# Interface replacements in a nanobody against a RelE/StbE family toxin

The target was a bacterial type II toxin-antitoxin system mRNA interferase toxin of the RelE/StbE family.

Target sequence: MYKVVYLEQVEADLKKLDKPVIRKILDRVEKYLAQDPKGIGKPLKGEFQGYWRYRWGDYRVIYKISEKEILIAVLRIAHRKSVYEQ

Starting nanobody, numbered sequentially along the chain: QVQLQESGGGLVEAGGSLRLSCLGSGLTSSIDLMGWFRQAPGKEREFVASITSSGRITNYADSVKGRFTISRDNAKNTVYLQMSSLKPEDTAVYYCAGGRVLDFTVWGQGTQVTVSS

The two are predicted to dock like this:
């Protein structure tokens, strides 16, 4: 199981969400996505190559995988309509 | 060029405390995450803790959560690892590392921590 590390922008992203949503999505990332981040998420392409996307309901999680360190870094957590603002 | 230098390692009895320091030079916006890793003899290097450049977000390995605290003083370009309630299994060489989004490209030389029973 991968260890989840949250990066700087995530604090600001989470402030935009209701607290119950925050709890659910963090739990989903830490207990589900982290079990198989390559199998569960999808790789991004083009200028975002090397990054991954996980969809959960109306929310998107953008992350990067370190196989060597067995970590995933969460860069963004955003509502679907906000994802185009990246 | 970013360079990292650890200090504060040593021999300590179980239940004791140590504070590790990591002095950075040449820190730039290309470094958005600093962390500590450790490697015991015959084992793979493992993540211990990380801290973002602002200091607002910290992350810990489950094995050290509640016992270790990572912090930083940006005025001194220094990252700290306060280690408490030390156990023999914490014995390892501790490395400071820095990078961008888990691409840890800058590493210190390591400092030995030995915890005796």
């Amino acid at each position: 199981m991968y260890k989840v590390v949250y990066l700087e922008q995530v604090e600001a992203d989470l402030k935009k969400l209701d607290k119950p949503v925050i709890r659910k999505i963090l739990d989903r990332v830490e207990k589900y996505l982290a079990q198989d981040p390559k199998g569960i998420g999808k790789p991004l392409k083009g200028e975002f190559q090397g990054y991954w996307r996980y969809r959960w309901g109306d929310y998107r999680v953008i992350y990067k995988i370190s196989e060597k360190e067995i970590l995933i870094a969460v860069l963004r957590i955003a509502h679907r309509k906000s994802v185009y603002e990246q | 060029q970013v360079q990292l230098q650890e200090s504060g390692g040593g021999l300590v009895e179980a239940g004791g405390s140590l504070r590790l320091s990591c002095l950075g030079s040449g820190l730039t916006s290309s470094i958005d995450l600093m962390g500590w890793f450790r490697q015991a003899p015959g084992k793979e290097r493992e993540f211990v803790a990380s801290i973002t450049s602002s200091g607002r977000i910290t992350n810990y390995a489950d094995s050290v959560k509640g016992r270790f605290t990572i912090s930083r003083d940006n005025a001194k370009n220094t990252v700290y690892l306060q280690m408490s309630s030390l156990k023999p299994e914490d014995t390892a060489v501790y490395y400071c590392a820095g990078g961008r989004v888990l691409d840890f490209t800058v590493w210190g030389q390591g400092t030995q921590v030995t915890v005796s029973s």

All structures and binding effects here were predicted by computation, and none was measured.

## T52P+R56G+N59F

T52P+R56G+N59F was evaluated for its effect on binding, and the prediction was unfavorable against the starting design. All three replacements lay in the binder's CDR2 loop. Neither design could be placed reliably on the target, so contacts could not explain the result.

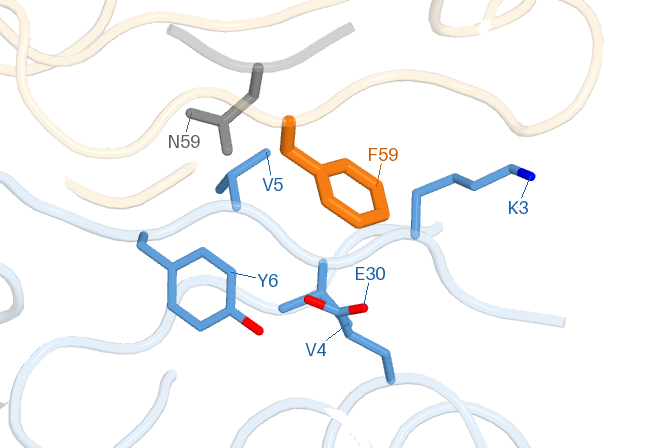
N59F near target Lys3, Val4, Val5 and Tyr6, with the old side chain gray, the new one orange and target residues blue. In every panel, a dashed line is a polar contact in that particular model; the description keeps to bonds found in a majority of the models.

## L33H+T52L+S54R

Introducing L33H+T52L+S54R into the starting binder decreased its predicted affinity. The mutant put a polar ring in CDR1 and added bulk and positive charge to CDR2, but its position on the target was too uncertain to say which mattered.

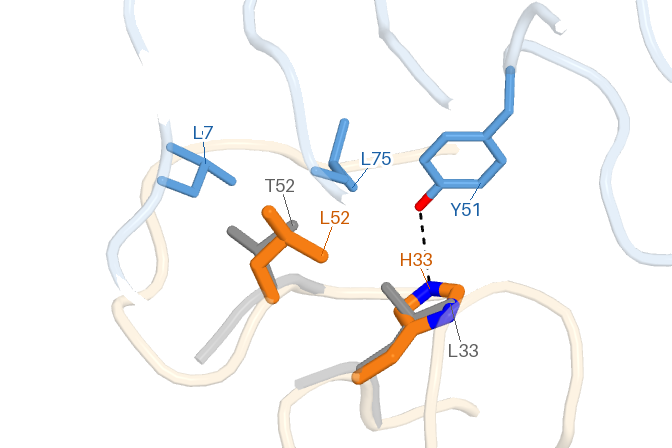
T52L and L33H near target Leu7, Tyr51 and Leu75, with the old binder overlaid on the new pose.

## T52P+N59F

With T52P+N59F, modelled target engagement was reduced relative to the start. This was the first mutant with binder Arg56 retained, so the proline and phenylalanine pair was unfavorable even with the arginine present. No dependable binding mode emerged.

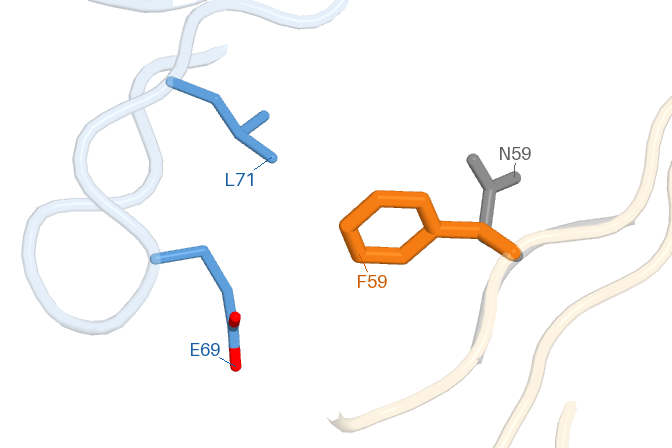
N59F near target Glu69 and Leu71, with the old binder overlaid on the new pose.

## I57V+N59F+L102Q

The binding prediction for I57V+N59F+L102Q was unfavorable. Besides two CDR2 replacements, the mutant swapped a hydrophobic CDR3 leucine for polar glutamine. Losing nonpolar surface may have hurt, though there were no trustworthy contacts to check.

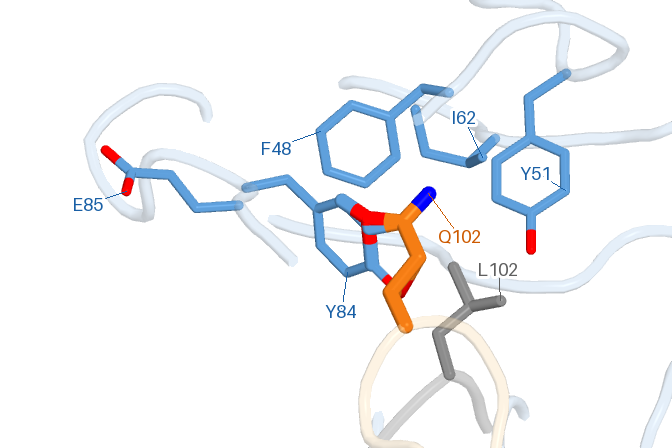
L102Q near target Phe48, Tyr51, Ile62 and Tyr84, with the old binder overlaid on the new pose.

## S53G+S54P

Introducing S53G+S54P left predicted affinity about unchanged, and the starting design stayed in place. Glycine loosens a backbone and proline restricts it, but this pairing in CDR2 left the binding mode unresolved.

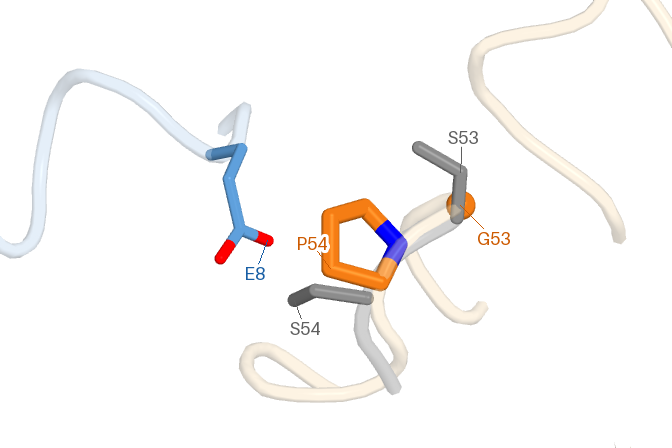
S53G and S54P near target Glu8.

## S54L+R56S+L102S

Computed engagement with S54L+R56S+L102S fell below that of the start. CDR2 gained a hydrophobic side chain and lost a charge, while CDR3 again traded Leu102 for a polar residue. With placement still uncertain, no single replacement could be blamed.

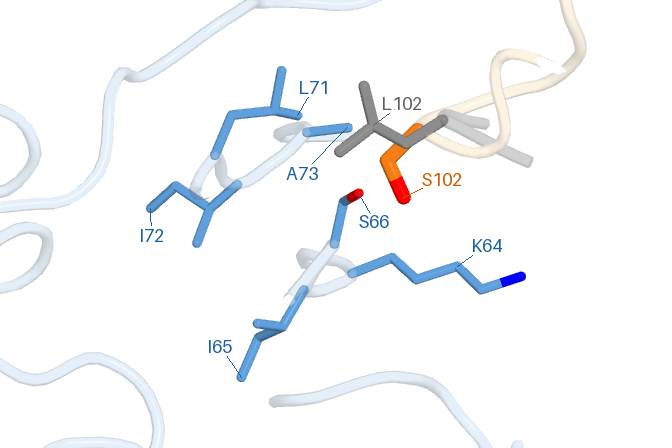
L102S near target Lys64, Ile65, Ser66, Leu71, Ile72 and Ala73.

## S54G+N59F

S54G+N59F was assessed for binding, and the computed call was unfavorable. Both replacements removed side chains capable of hydrogen bonding from CDR2, but the models could not establish whether either had a partner on the target.

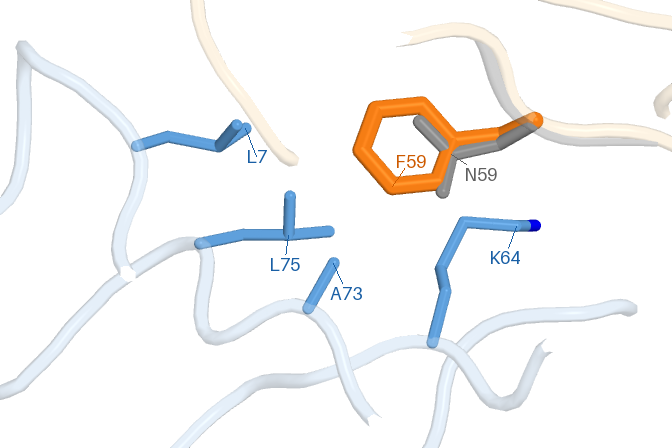
N59F near target Leu7, Lys64, Ala73 and Leu75, with the old binder overlaid on the new pose.

## S53T+N59F

Introducing S53T+N59F lowered expected affinity, again without a reliable placement. Threonine added only a methyl group to CDR2, whereas phenylalanine replaced an amide with a large ring. Every mutant carrying N59F had fared worse, which made it suspect, although it was never tested alone.

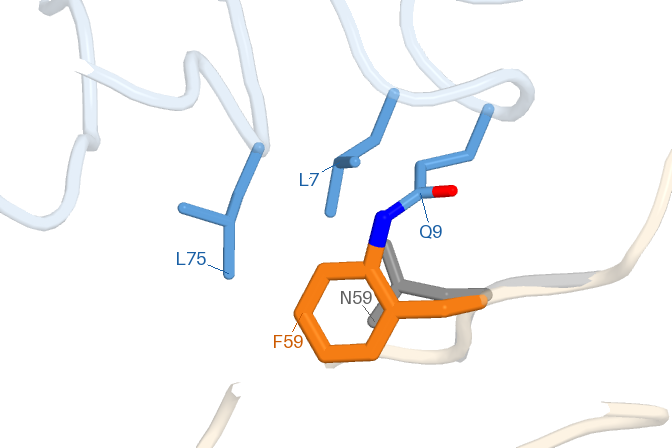
N59F near target Leu7, Gln9 and Leu75, with the old binder overlaid on the new pose.

## V101D+L102I

With V101D+L102I, predicted engagement improved over the start, and this CDR3 mutant became the best design so far.

The binder now had a credible position on the target. Its Asp101 lay against target Leu7 and Lys64 and formed a salt bridge with the lysine. Its Ile102 nestled against target Val5, Ile65, Ser66, Leu71, Ile72 and Ala73, a largely hydrophobic strand surface suited to a branched aliphatic side chain. Charge pairing beside nonpolar packing plausibly helped anchor the loop, but the two replacements' contributions could not be separated.

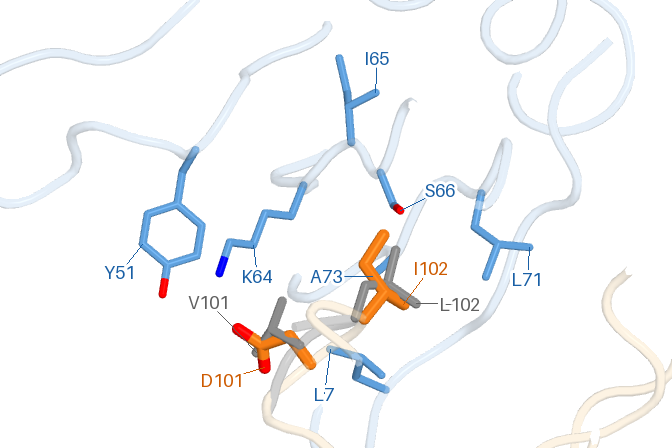
V101D and L102I near target Leu7, Lys64, Ile65, Ser66, Leu71 and Ala73.

## R56Y+D101W

R56Y+D101W was evaluated on that new background, and the binding prediction was strongly unfavorable.

Binder Arg56 had formed a salt bridge with target Glu11, and binder Asp101 another with target Lys64. The mutant replaced both charges with large aromatics and could no longer be placed reliably. Bulk, lost charge pairing or both may have been responsible.

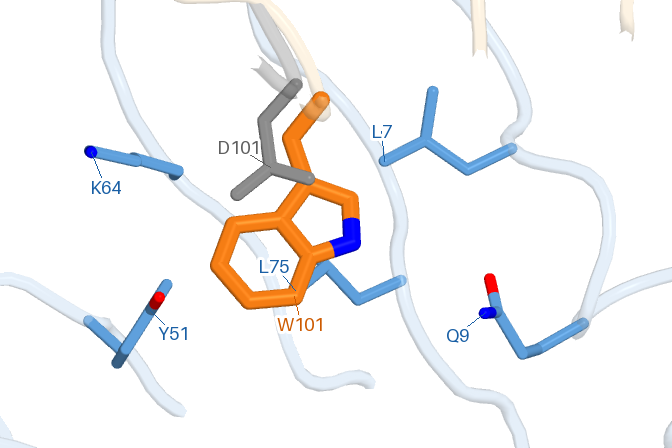
D101W near target Leu7, Gln9, Tyr51, Lys64 and Leu75.

## R56M+D103E

Introducing R56M+D103E into the best design so far sharply decreased its predicted affinity.

Methionine could not keep the salt bridge to target Glu11. In CDR3, Asp103 had paired with target Lys64, and glutamate kept that charge on a longer side chain. The added length may have fitted poorly, but the binding mode became uncertain and the cause stayed open.

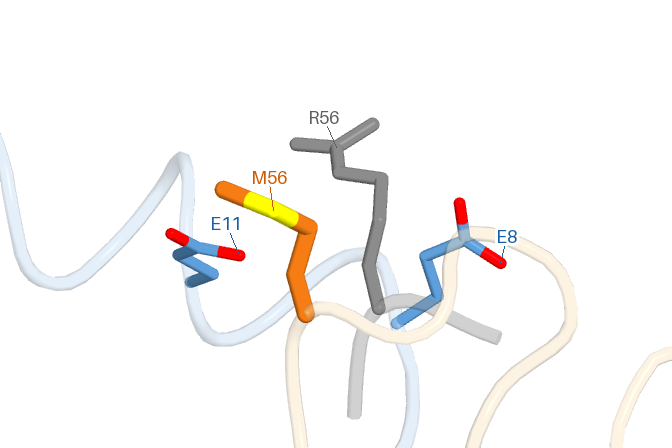
R56M near target Glu8 and Glu11.

## N59S+D101H+I102L

With N59S+D101H+I102L, modelled engagement improved greatly over the best design so far, and all three replacements were carried forward.

Binder His101 gave up the aspartate's salt bridge but kept contact with target Leu7, reached target Tyr51 and Leu75, and hydrogen-bonded to Tyr51. Its backbone also hydrogen-bonded to target Lys64. A compact ring that can both pack and hydrogen-bond seemed well suited to this mixed surface.

Binder position 102 returned to leucine, keeping target Ser66, Leu71, Ile72 and Ala73 while losing Val5 and Ile65. Binder Ser59 stayed against target Val5 but lacked the asparagine's hydrogen bond to the backbone of target Tyr6. The new contacts thus clustered at position 101, although no mutant isolated its effect.

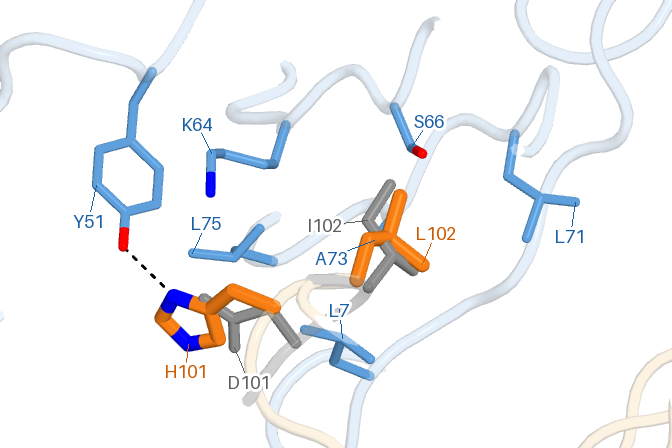
D101H and I102L near target Leu7, Tyr51, Lys64, Leu71, Ala73 and Leu75.

## S50H+F104S

The computed verdict on binding for S50H+F104S was strongly unfavorable.

Binder Ser50 in CDR2 had only grazed target Val5, and binder Phe104 in CDR3 had just brushed target Glu69 and Leu71. Such light contacts did not explain so large a drop, and the mutant had no dependable placement. Histidine may have crowded the interface, or phenylalanine may have supported the shape of CDR3.

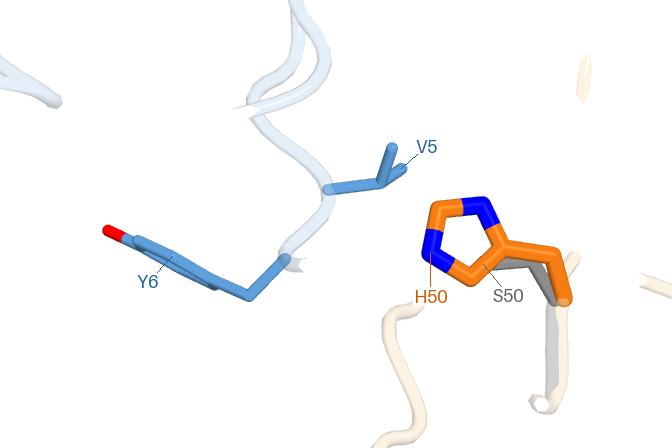
S50H near target Val5 and Tyr6, with the mutant overlaid on the earlier design's pose.

## D32Y+L33I+H101Y

Introducing D32Y+L33I+H101Y greatly lowered expected affinity.

All three binder positions had met target Leu7: Asp32 marginally and Leu33 more closely from CDR1, and His101 from CDR3. Tyrosine is longer than histidine and may not have reproduced its fit against target Tyr51 and Leu75. Crowding around Leu7 was also plausible, but the mutant's placement was too uncertain to tell.

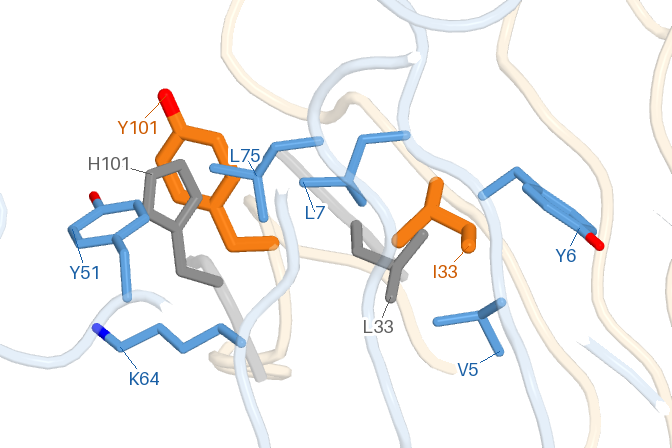
H101Y and L33I near target Val5, Tyr6, Leu7, Tyr51, Lys64 and Leu75.

## T52P+R56G

With T52P+R56G, predicted engagement improved, and this mutant became the best design so far.

Binder Thr52 had touched target Leu7 and Glu8 and hydrogen-bonded to Glu8, whereas proline kept only the packing against Glu8. Binder Arg56 had formed salt bridges with target Glu8 and Glu11, whereas glycine scarcely reached Glu11. In exchange, binder Ile57 gained contact with target Val10, and binder Ser59 gained a hydrogen bond to the backbone of target Val4.

Proline and glycine may have reshaped CDR2 so that their neighbors fitted better. The same pair had been unfavorable in the first mutant, alongside Phe59 and Val101, so its value apparently depended on its surroundings.

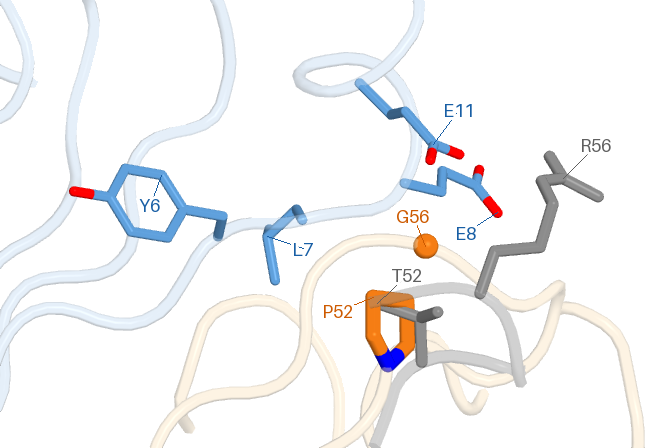
T52P and R56G near target Tyr6, Leu7, Glu8 and Glu11.

## S54D+G56L+S59V

S54D+G56L+S59V was evaluated against the best design so far, and the binding prediction was strongly unfavorable.

Binder Ser54 had hydrogen-bonded to target Glu8, and aspartate instead put a negative charge beside that carboxylate. Binder Val59 touched target Lys3 and Val5 but lost the serine's hydrogen bond to target Val4. Binder Leu56 rested against target Glu11, a poor chemical match for a hydrocarbon. Elsewhere, binder Leu33 gained contact with target Val5, while binder His101 lost target Leu7. Repulsion and lost hydrogen bonds probably outweighed the added packing.

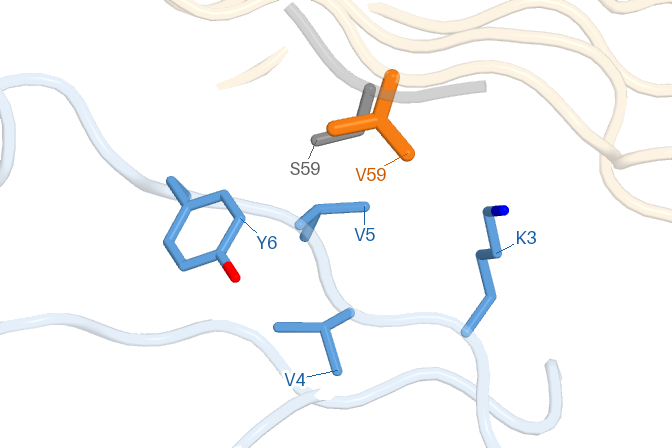
S59V near target Lys3, Val4, Val5 and Tyr6.

## The final design and what the predictions favor

The overall best design carried T52P+R56G+N59S+V101H relative to the start. Its predicted binding was far better, with moderate confidence in the modelled interface.

Final sequence: QVQLQESGGGLVEAGGSLRLSCLGSGLTSSIDLMGWFRQAPGKEREFVASIPSSGGITSYADSVKGRFTISRDNAKNTVYLQMSSLKPEDTAVYYCAGGRHLDFTVWGQGTQVTVSS

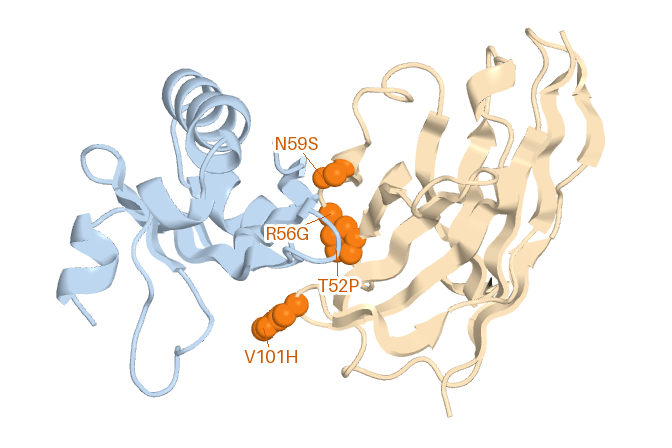
The whole final complex, with the target pale blue, the binder pale orange and side chains that differ from the start as orange spheres.

In CDR3, the predictions favored a compact, hydrogen-bonding ring at position 101, against target Leu7, Tyr51 and Leu75, and an aliphatic residue at 102, against target Leu71, Ile72 and Ala73. In CDR2, they favored Pro52 together with Gly56, hydrophobic Ile57 against target Tyr6 and Val10, and small hydroxyl side chains at 54 and 59 for target Glu8 and the Val4 backbone.

Other retained residues completed the modelled interface. Binder Asp32 and Leu33 covered target Leu7, and binder Phe104 met target Glu69. From the framework, Phe37 and Phe47 added packing, while Arg45 and Asp62 formed salt bridges with target Glu69 and Lys3 respectively, though Arg45 also sat near the like charge of target Lys68.

Because replacements always came in groups, the warnings are tentative. The predictions disfavored mutants with phenylalanine or valine at binder position 59, tryptophan or tyrosine at 101, polar residues at 102, or an acid at 54 beside target Glu8. They also favored leaving binder Ser50, Asp103 and Phe104 alone. Salt bridges from positions 56 and 101 were dispensable when packing and hydrogen bonds took their place.